Scientist: How does a binder hold a site that mixes charged side chains, hydrophobic patches and backbone groups needing hydrogen bonds? The target is a 4'-phosphopantetheinyl transferase domain-containing protein from Idiomarina, and the binder is a nanobody.

Target: MTETDISVKKDDNGAPQLSIADTNAYCSISHKNNCVVAGYSAAYPIGVDVENLESNKDYRRIREHYAHAFLKGVTTKEAFFYRWTLAEAYAKASGQPLLEILAQPFEPTDNLHYITISNFLVCTYVEANRDKFQRPKIIRL

Starting nanobody: QVQLVESGGGLVQAGGSLRLSCAASGSISSFVVAGWYRQAPGKQRELVAAIFILGSIEYADSVKGRFTLSRDNAKNTVYLQMNSLKPEDTAVYYCNVNEYGQYWGQGTQVTVSS

The two are predicted to dock like this:
């Protein structure tokens, strides 16, 4: 692992933040409970988000508020977290405000990737041209 | 690499039924999410049904009660049973799988005549 190019610090809210010495590269970090996920891309903006599928958080107000838009058809906690992690990852990659993303219909995309690690759902979104998309490599530390 | 093979489309009269299947092959070990999308001419591709890793299933409002999504983990196959078909169900149906990447089938045409 090359540690000289990447550093981690916490922002004002206590969330981990990545710093990369290479200004031509992109990174994103997310955490939930004891799970931390980081994404790196040399070429394209990238966003990652992680959620605990066993979480007891009450998502019903958010689901109801956006049921006509991004969360249309969402009736289960699992489906909610799939859409939610995508919205968060896309917001991080695109720089668009999360609330603007949630106010729009859900649309399929080739630039998203889901994995599970134990009970954690991870979404990675890469803002790349469809023809130039590369599958992410997963590196476990 | 994951390869998806769709089958089961065709021409059917309104009120009829079709069963679509999508068999996944290659280096796939499990689905995080699998399902079907459809695209009618001149329209955006829309979600029809999806099944998630813990077993939750979501359907588009327009197909609830008429379509049933299921999976056979031993065969890495998902099925879409489409009953009470309507002309507005006419579209190309695409199998979609996300497991460490997004994979799409080539599409299968479903045409519902009145």
């Amino acid at each position: 692992m090359t540690e000289t190019d990447i550093s981690v610090k916490k922002d004002d809210n206590g969330a981990p933040q990545l710093s990369i010495a290479d200004t031509n590269a992109y990174c994103s970090i997310s955490h939930k409970n004891n799970c931390v996920v980081a994404g790196y891309s040399a070429a394209y903006p990238i966003g990652v988000d992680v959620e605990n599928l066993e979480s007891n958080k009450d998502y019903r107000r958010i689901r109801e508020h956006y049921a006509h838009a991004f969360l249309k058809g969402v009736t289960t906690k699992e489906a909610f977290f799939y859409r939610w992690t995508l919205a968060e990852a896309y917001a991080k990659a695109s720089g668009q405000p999360l609330l603007e993303i949630l106010a729009q219909p859900f649309e399929p995309t080739d630039n998203l990737h889901y994995i599970t690690i134990s009970n954690f759902l991870v979404c990675t979104y890469v803002e790349a041209n469809r023809d130039k998309f590369q599958r992410p490599k997963i590196i476990r530390l | 690499q994951v390869q998806l093979v769709e089958s089961g489309g065709g021409l059917v009269q309104a009120g009829g039924s079709l069963r679509l299947s999508c068999a996944a092959s290659g280096s796939i070990s499990s689905f995080v999410v699998a399902g079907w999308y459809r695209q009618a001419p001149g329209k955006q591709r829309e979600l029809v049904a999806a099944i998630f890793i813990l077993g939750s299933i979501e359907y588009a409002d327009s197909v609830k009660g008429r379509f049933t999504l299921s999976r056979d983990n031993a065969k890495n196959t998902v099925y879409l049973q489409m009953n009470s078909l309507k002309p507005e169900d006419t579209a190309v149906y695409y199998c979609n799988v996300n497991e460490y990447g997004q994979y799409w089938g080539q599409g299968t045409q479903v045409t519902v005549s009145s």

Colleague: The nanobody's CDR2 meets the target's helical E78, A79 and Y82 and the preceding loop, while CDR3 pairs with the target strand at Y114. Numbering is sequential along each chain, not an antibody scheme. All structures and outcomes here are computed, and none is measured in a lab.

Scientist: Is binding tighter or looser after V33I in the nanobody?

Colleague: Looser, by prediction. This CDR1 residue rests against target Y82 before and after, but contacts elsewhere with target E78, D110 and P108 are lost. The extra carbon may nudge the binder out of place.

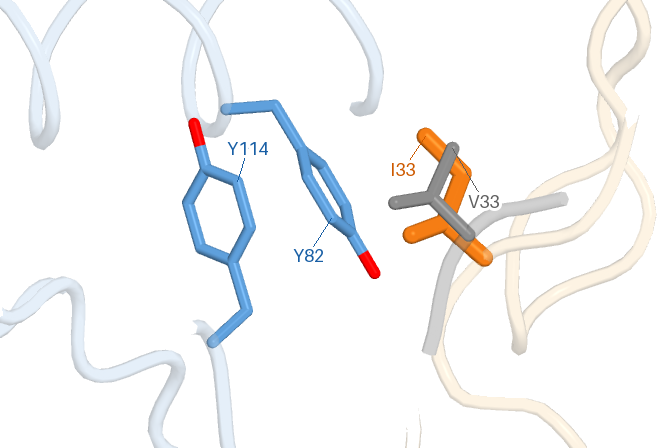
V33I beside target Y82 and Y114, with the old side chain gray, the new one orange and target residues blue. Here and below, any dashes link polar atoms that lie close in one sampled model; the text counts only contacts that most of the models share.

Scientist: Would E58D/E99R/Y100E hurt the starting design's grip?

Colleague: Yes, it is expected to weaken binding. In CDR2, the shorter D58 still hydrogen-bonds to target T75 and T76 but loses packing against V74, T75 and A79. In CDR3, residue 99 only grazes target Y114 either way. Binder E100 keeps target Y114 and I115 but loses P136, K137 and I138. No single change can be blamed.

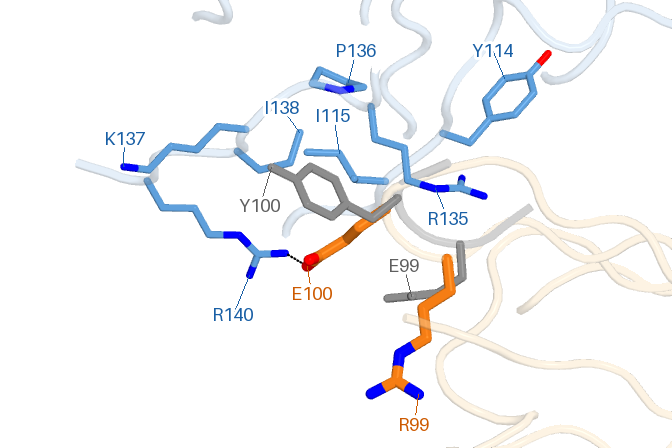
Y100E and E99R near target Y114, I115 and R135 through I138.

Scientist: I only have budget for variants that improve binding. Does F52Q qualify?

Colleague: It doesn't; predicted binding drops sharply. The F52 ring in CDR2 lies against target E78, A79 and Y82, and with glutamine the binder has no reliable placement. A flexible amide is probably a poor substitute for a flat, nonpolar face on this helix.

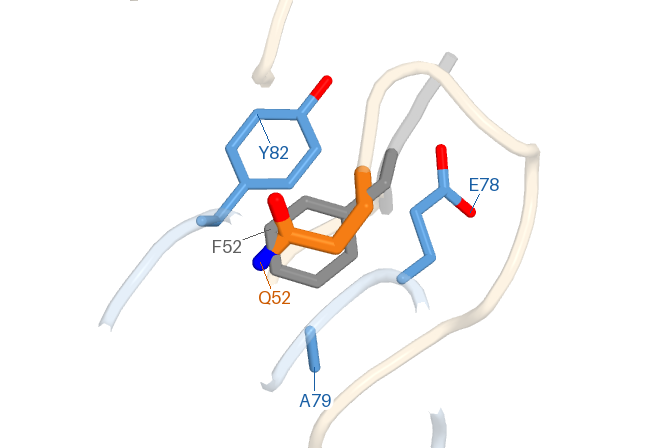
F52Q overlaid on the earlier pose, with target E78, A79 and Y82.

Scientist: Is it true that F52L/Y100N/Y103F binds more poorly than the best design so far?

Colleague: Yes, far more poorly in the prediction. It removes the rings facing target Y82 and I138, plus the hydroxyl of CDR3's Y103, which leans on target R135. The resulting pose is uncertain, so I cannot separate the effects.

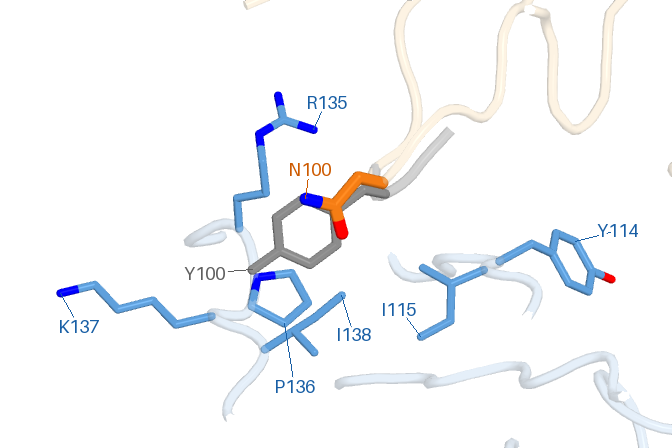
Y100N overlaid on the earlier pose, near target Y114, I115 and I138.

Scientist: Does S56T/Y100T/Y103L favor binding or disfavor it?

Colleague: It strongly disfavors it, as modelled. CDR2's small S56 fits against target T76 and hydrogen-bonds to E78. Threonine's branch might crowd that spot, and CDR3 also loses the rings beside target I115 and R135, but the new contacts are unresolved.

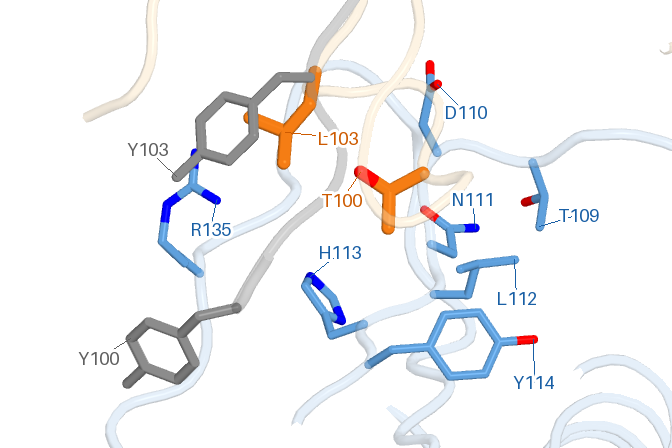
Y100T and Y103L overlaid on the earlier pose, near target H113, Y114 and R135.

Scientist: Tighter or looser after E58D alone?

Colleague: Predicted to be much looser, with no dependable pose. Aspartate keeps the charge but is one carbon shorter, so reach toward the target loop at T75 and T76 may matter. The contacts don't explain why it fares worse alone than alongside E99R/Y100E.

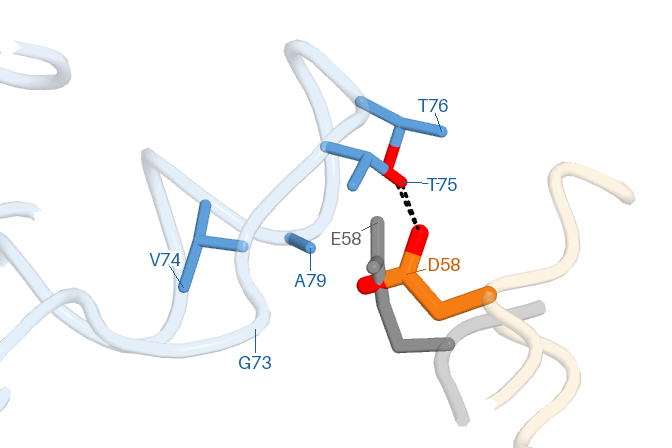
E58D beside target V74, T75, T76 and A79.

Scientist: Would V32A/I53P/Y100N hurt the grip?

Colleague: Yes, computed binding weakens greatly, and the placement becomes unclear. CDR1's V32 touches target Y114 and I115, while CDR2's I53 touches target T116 and bonds to E78 through its backbone. Alanine offers less surface and proline has no backbone NH to donate, though neither is isolated from the change at 100.

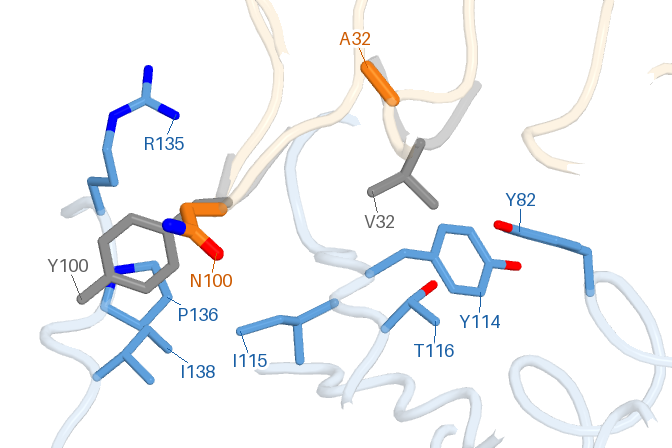
Y100N and V32A near target Y114, I115, T116 and I138.

Scientist: Does V32L/L54A/S56M earn a place in my budget?

Colleague: It doesn't; expected binding falls steeply. It trims CDR2's L54, which lies against target L53 and E78, and enlarges the residues facing target Y114 and T76. Methionine also lacks serine's hydroxyl for bonding to target E78. Poor fit is plausible, but no trustworthy pose shows it.

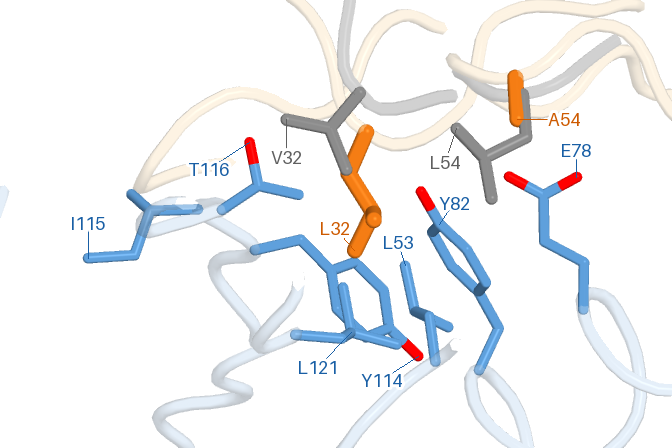
V32L and L54A overlaid on the earlier pose, with target L53, E78, Y114 and I115.

Scientist: Is it true that G101P binds more poorly than the best design so far?

Colleague: Yes, by a wide predicted margin. G101 in CDR3 only brushes target L112, H113 and R135, but it adjoins the backbone pairing with target Y114. Proline may forbid the loop shape needed there, although the variant's arrangement is uncertain.

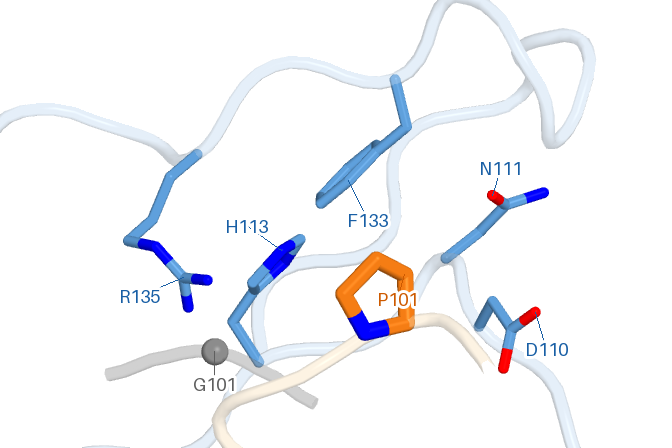
G101P overlaid on the earlier pose, near target D110, H113 and R135.

Scientist: Does Y100S favor binding or disfavor it?

Colleague: It favors it in the prediction, making this the best design so far. Serine keeps the backbone-to-backbone hydrogen bond with target Y114. It gives up tyrosine's packing against target I115, K137 and I138 and its bonds to the P136 and I138 backbone. Those losses don't explain the gain; perhaps a smaller residue lets CDR3 settle more easily.

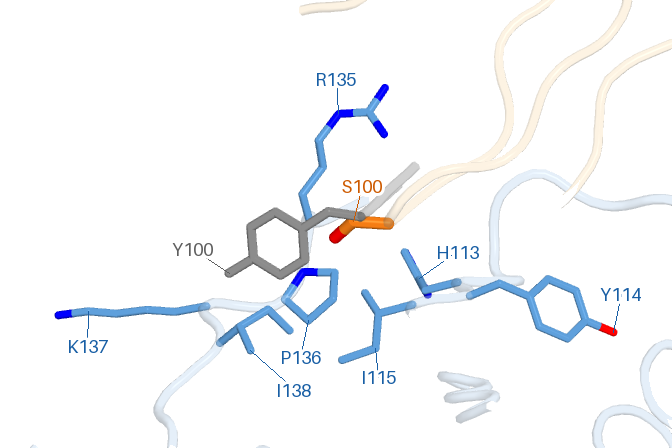
Y100S near target Y114, I115 and P136 through I138.

Scientist: With S100 carried forward, tighter or looser after A34T/S100E/Q102N?

Colleague: Looser, as computed. CDR1's residue 34 has no lasting target contact either way. Binder E100 adds contact with target I115, and CDR3's N102 trades packing against target D110 for hydrogen bonds to it and to T109. However, binder N98 loses its bond to the target L112 backbone. New contacts need not mean a better overall fit.

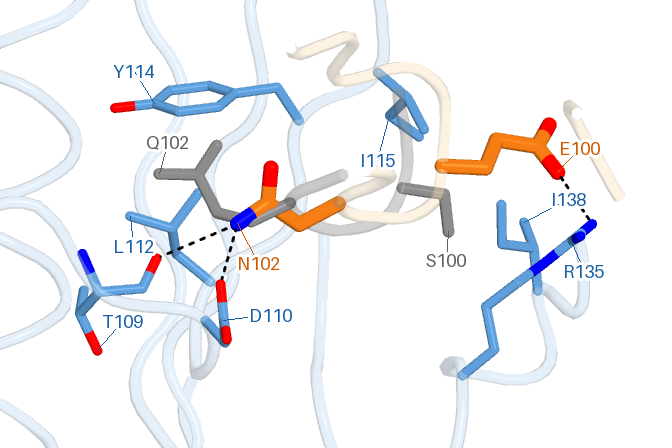
S100E and Q102N near target T109, D110, Y114 and I115.

Scientist: Would L54Q/G55P/S100Q hurt the grip?

Colleague: Yes, severely, the prediction says, and it leaves the pose undetermined. Glutamine puts a polar group where leucine meets target L53. CDR2's G55 hardly touches target E78, but both its neighbors bond to that residue through their backbones, so proline could distort the turn. The longer side chain at 100 may also contribute.

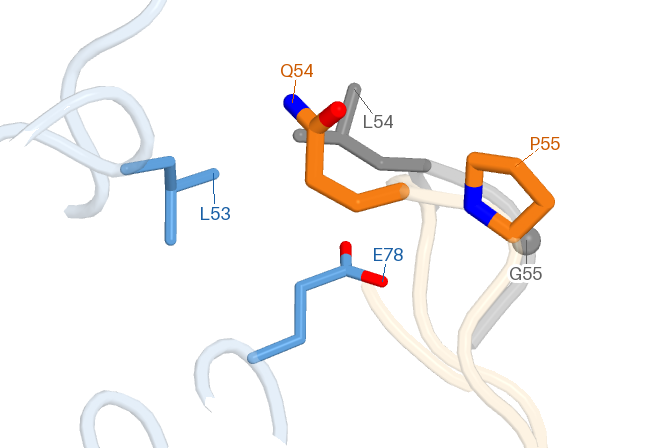
L54Q and G55P overlaid on the earlier pose, with target L53 and E78.

Scientist: Does L54Y/G55T/Y103F qualify for my budget?

Colleague: It doesn't; modelled binding goes far down. The turn around target E78 gains bulk, and F103 cannot make the hydroxyl bond that Y103 offers target R135 in the best design so far. Without a credible pose, crowding in the turn remains a guess.

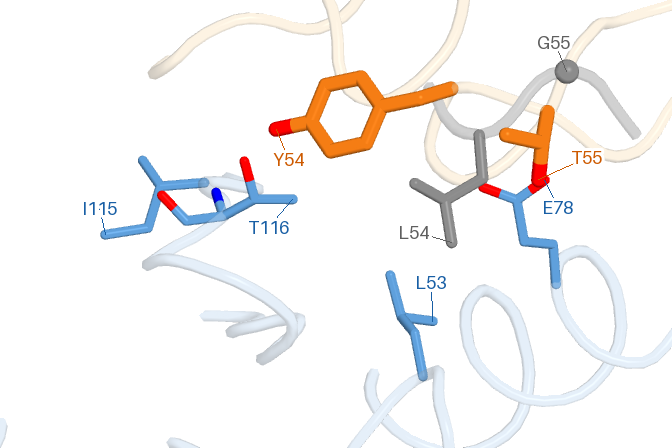
L54Y and G55T overlaid on the earlier pose, with target L53, E78 and T116.

Scientist: Is it true that I53N/G55N/S100I binds more poorly?

Colleague: Yes, it is predicted to be far weaker, with no settled placement. The side chain against target T116 turns polar, the turn loses its glycine, and a branched residue enters opposite target Y114. Any of these could be responsible.

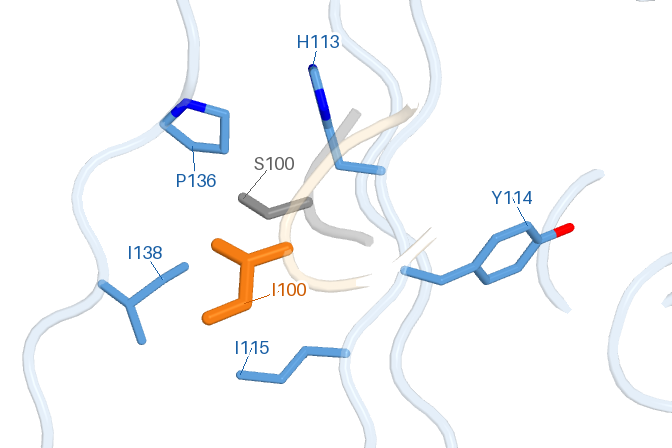
S100I near target H113, Y114, I115 and I138.

Scientist: Does G55L/S56G/S100N favor binding or disfavor it?

Colleague: It heavily disfavors predicted binding. Besides altering the residue opposite target Y114, it removes the serine hydroxyl that bonds to target E78 and puts leucine in the turn. The new contacts cannot be read reliably, but disruption around target E78 is a reasonable inference.

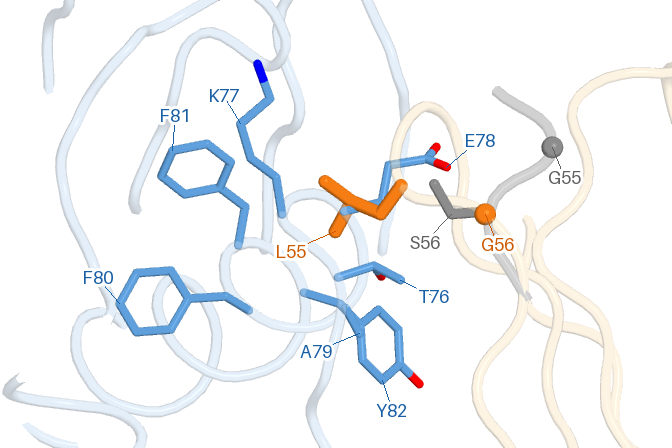
G55L and S56G overlaid on the earlier pose, near target T76, E78 and A79.

Scientist: Tighter or looser after Y59F/S100N/Y103F?

Colleague: Tighter, by prediction, so these changes are kept. Binder N100 retains the backbone bond with target Y114, nestles against I115 and I138, and hydrogen-bonds to R135 and the P136 backbone. The backbone of binder E99 also gains a bond to target R135, while F103 loses its own bond there but stays in contact. CDR2's residue 59 loses a faint touch on target G73. Asparagine's compact amide may suit this backbone-lined spot, but it is never tested alone and also appears in much weaker variants.

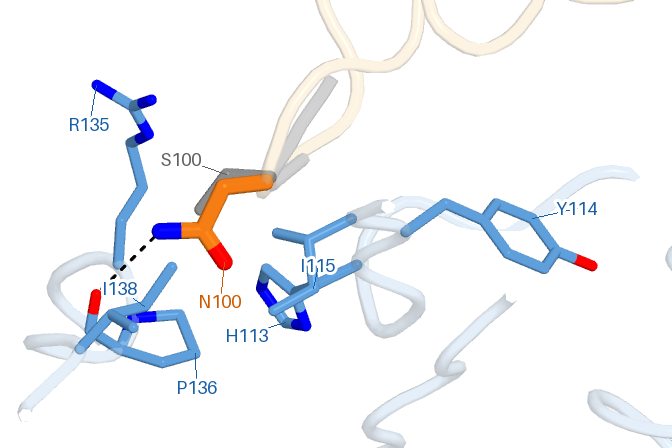
S100N near target Y114, I115, R135, P136 and I138.

Scientist: Which design is best overall?

Colleague: The one carrying Y59F/Y100N/Y103F relative to the start. Its predicted binding is far better than the starting nanobody's, and its interface is modelled with confidence.

Final nanobody: QVQLVESGGGLVQAGGSLRLSCAASGSISSFVVAGWYRQAPGKQRELVAAIFILGSIEFADSVKGRFTLSRDNAKNTVYLQMNSLKPEDTAVYYCNVNENGQFWGQGTQVTVSS

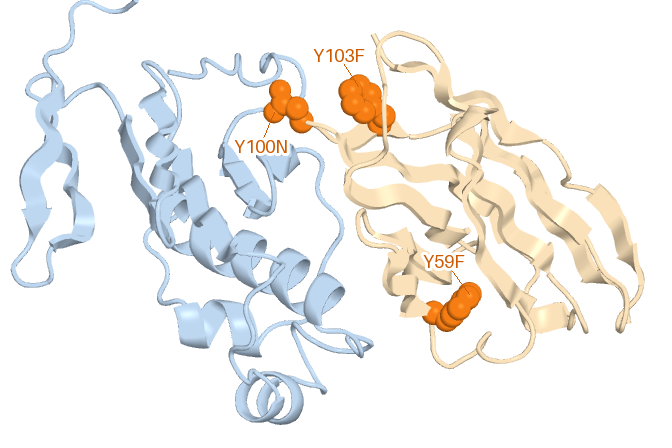
The final complex, with the target pale blue, the binder pale orange and the Y59F/Y100N/Y103F side chains as orange spheres.

Scientist: So what does this target want from a binder?

Colleague: On the helical side, the predictions favor keeping the binder's aromatic F52 and compact V33 against target Y82, and a full-length glutamate at 58 reaching the loop at target T75. They also favor nonpolar I53 and L54, flexible G55 and small, polar S56 around target E78, though that evidence comes from combined changes.

On the strand side, they favor backbone pairing between binder position 100 and target Y114, with a small, neutral, polar side chain: serine, or asparagine together with F59 and F103. The best design also keeps V32 and N98 at that strand, a ring at 103 against target R135, and framework Y37 and W104 against target P108.

They argue against shortening binder E58, replacing the F52 ring, putting proline at 101 or remodelling the CDR2 turn, and more tentatively against glutamate at 100.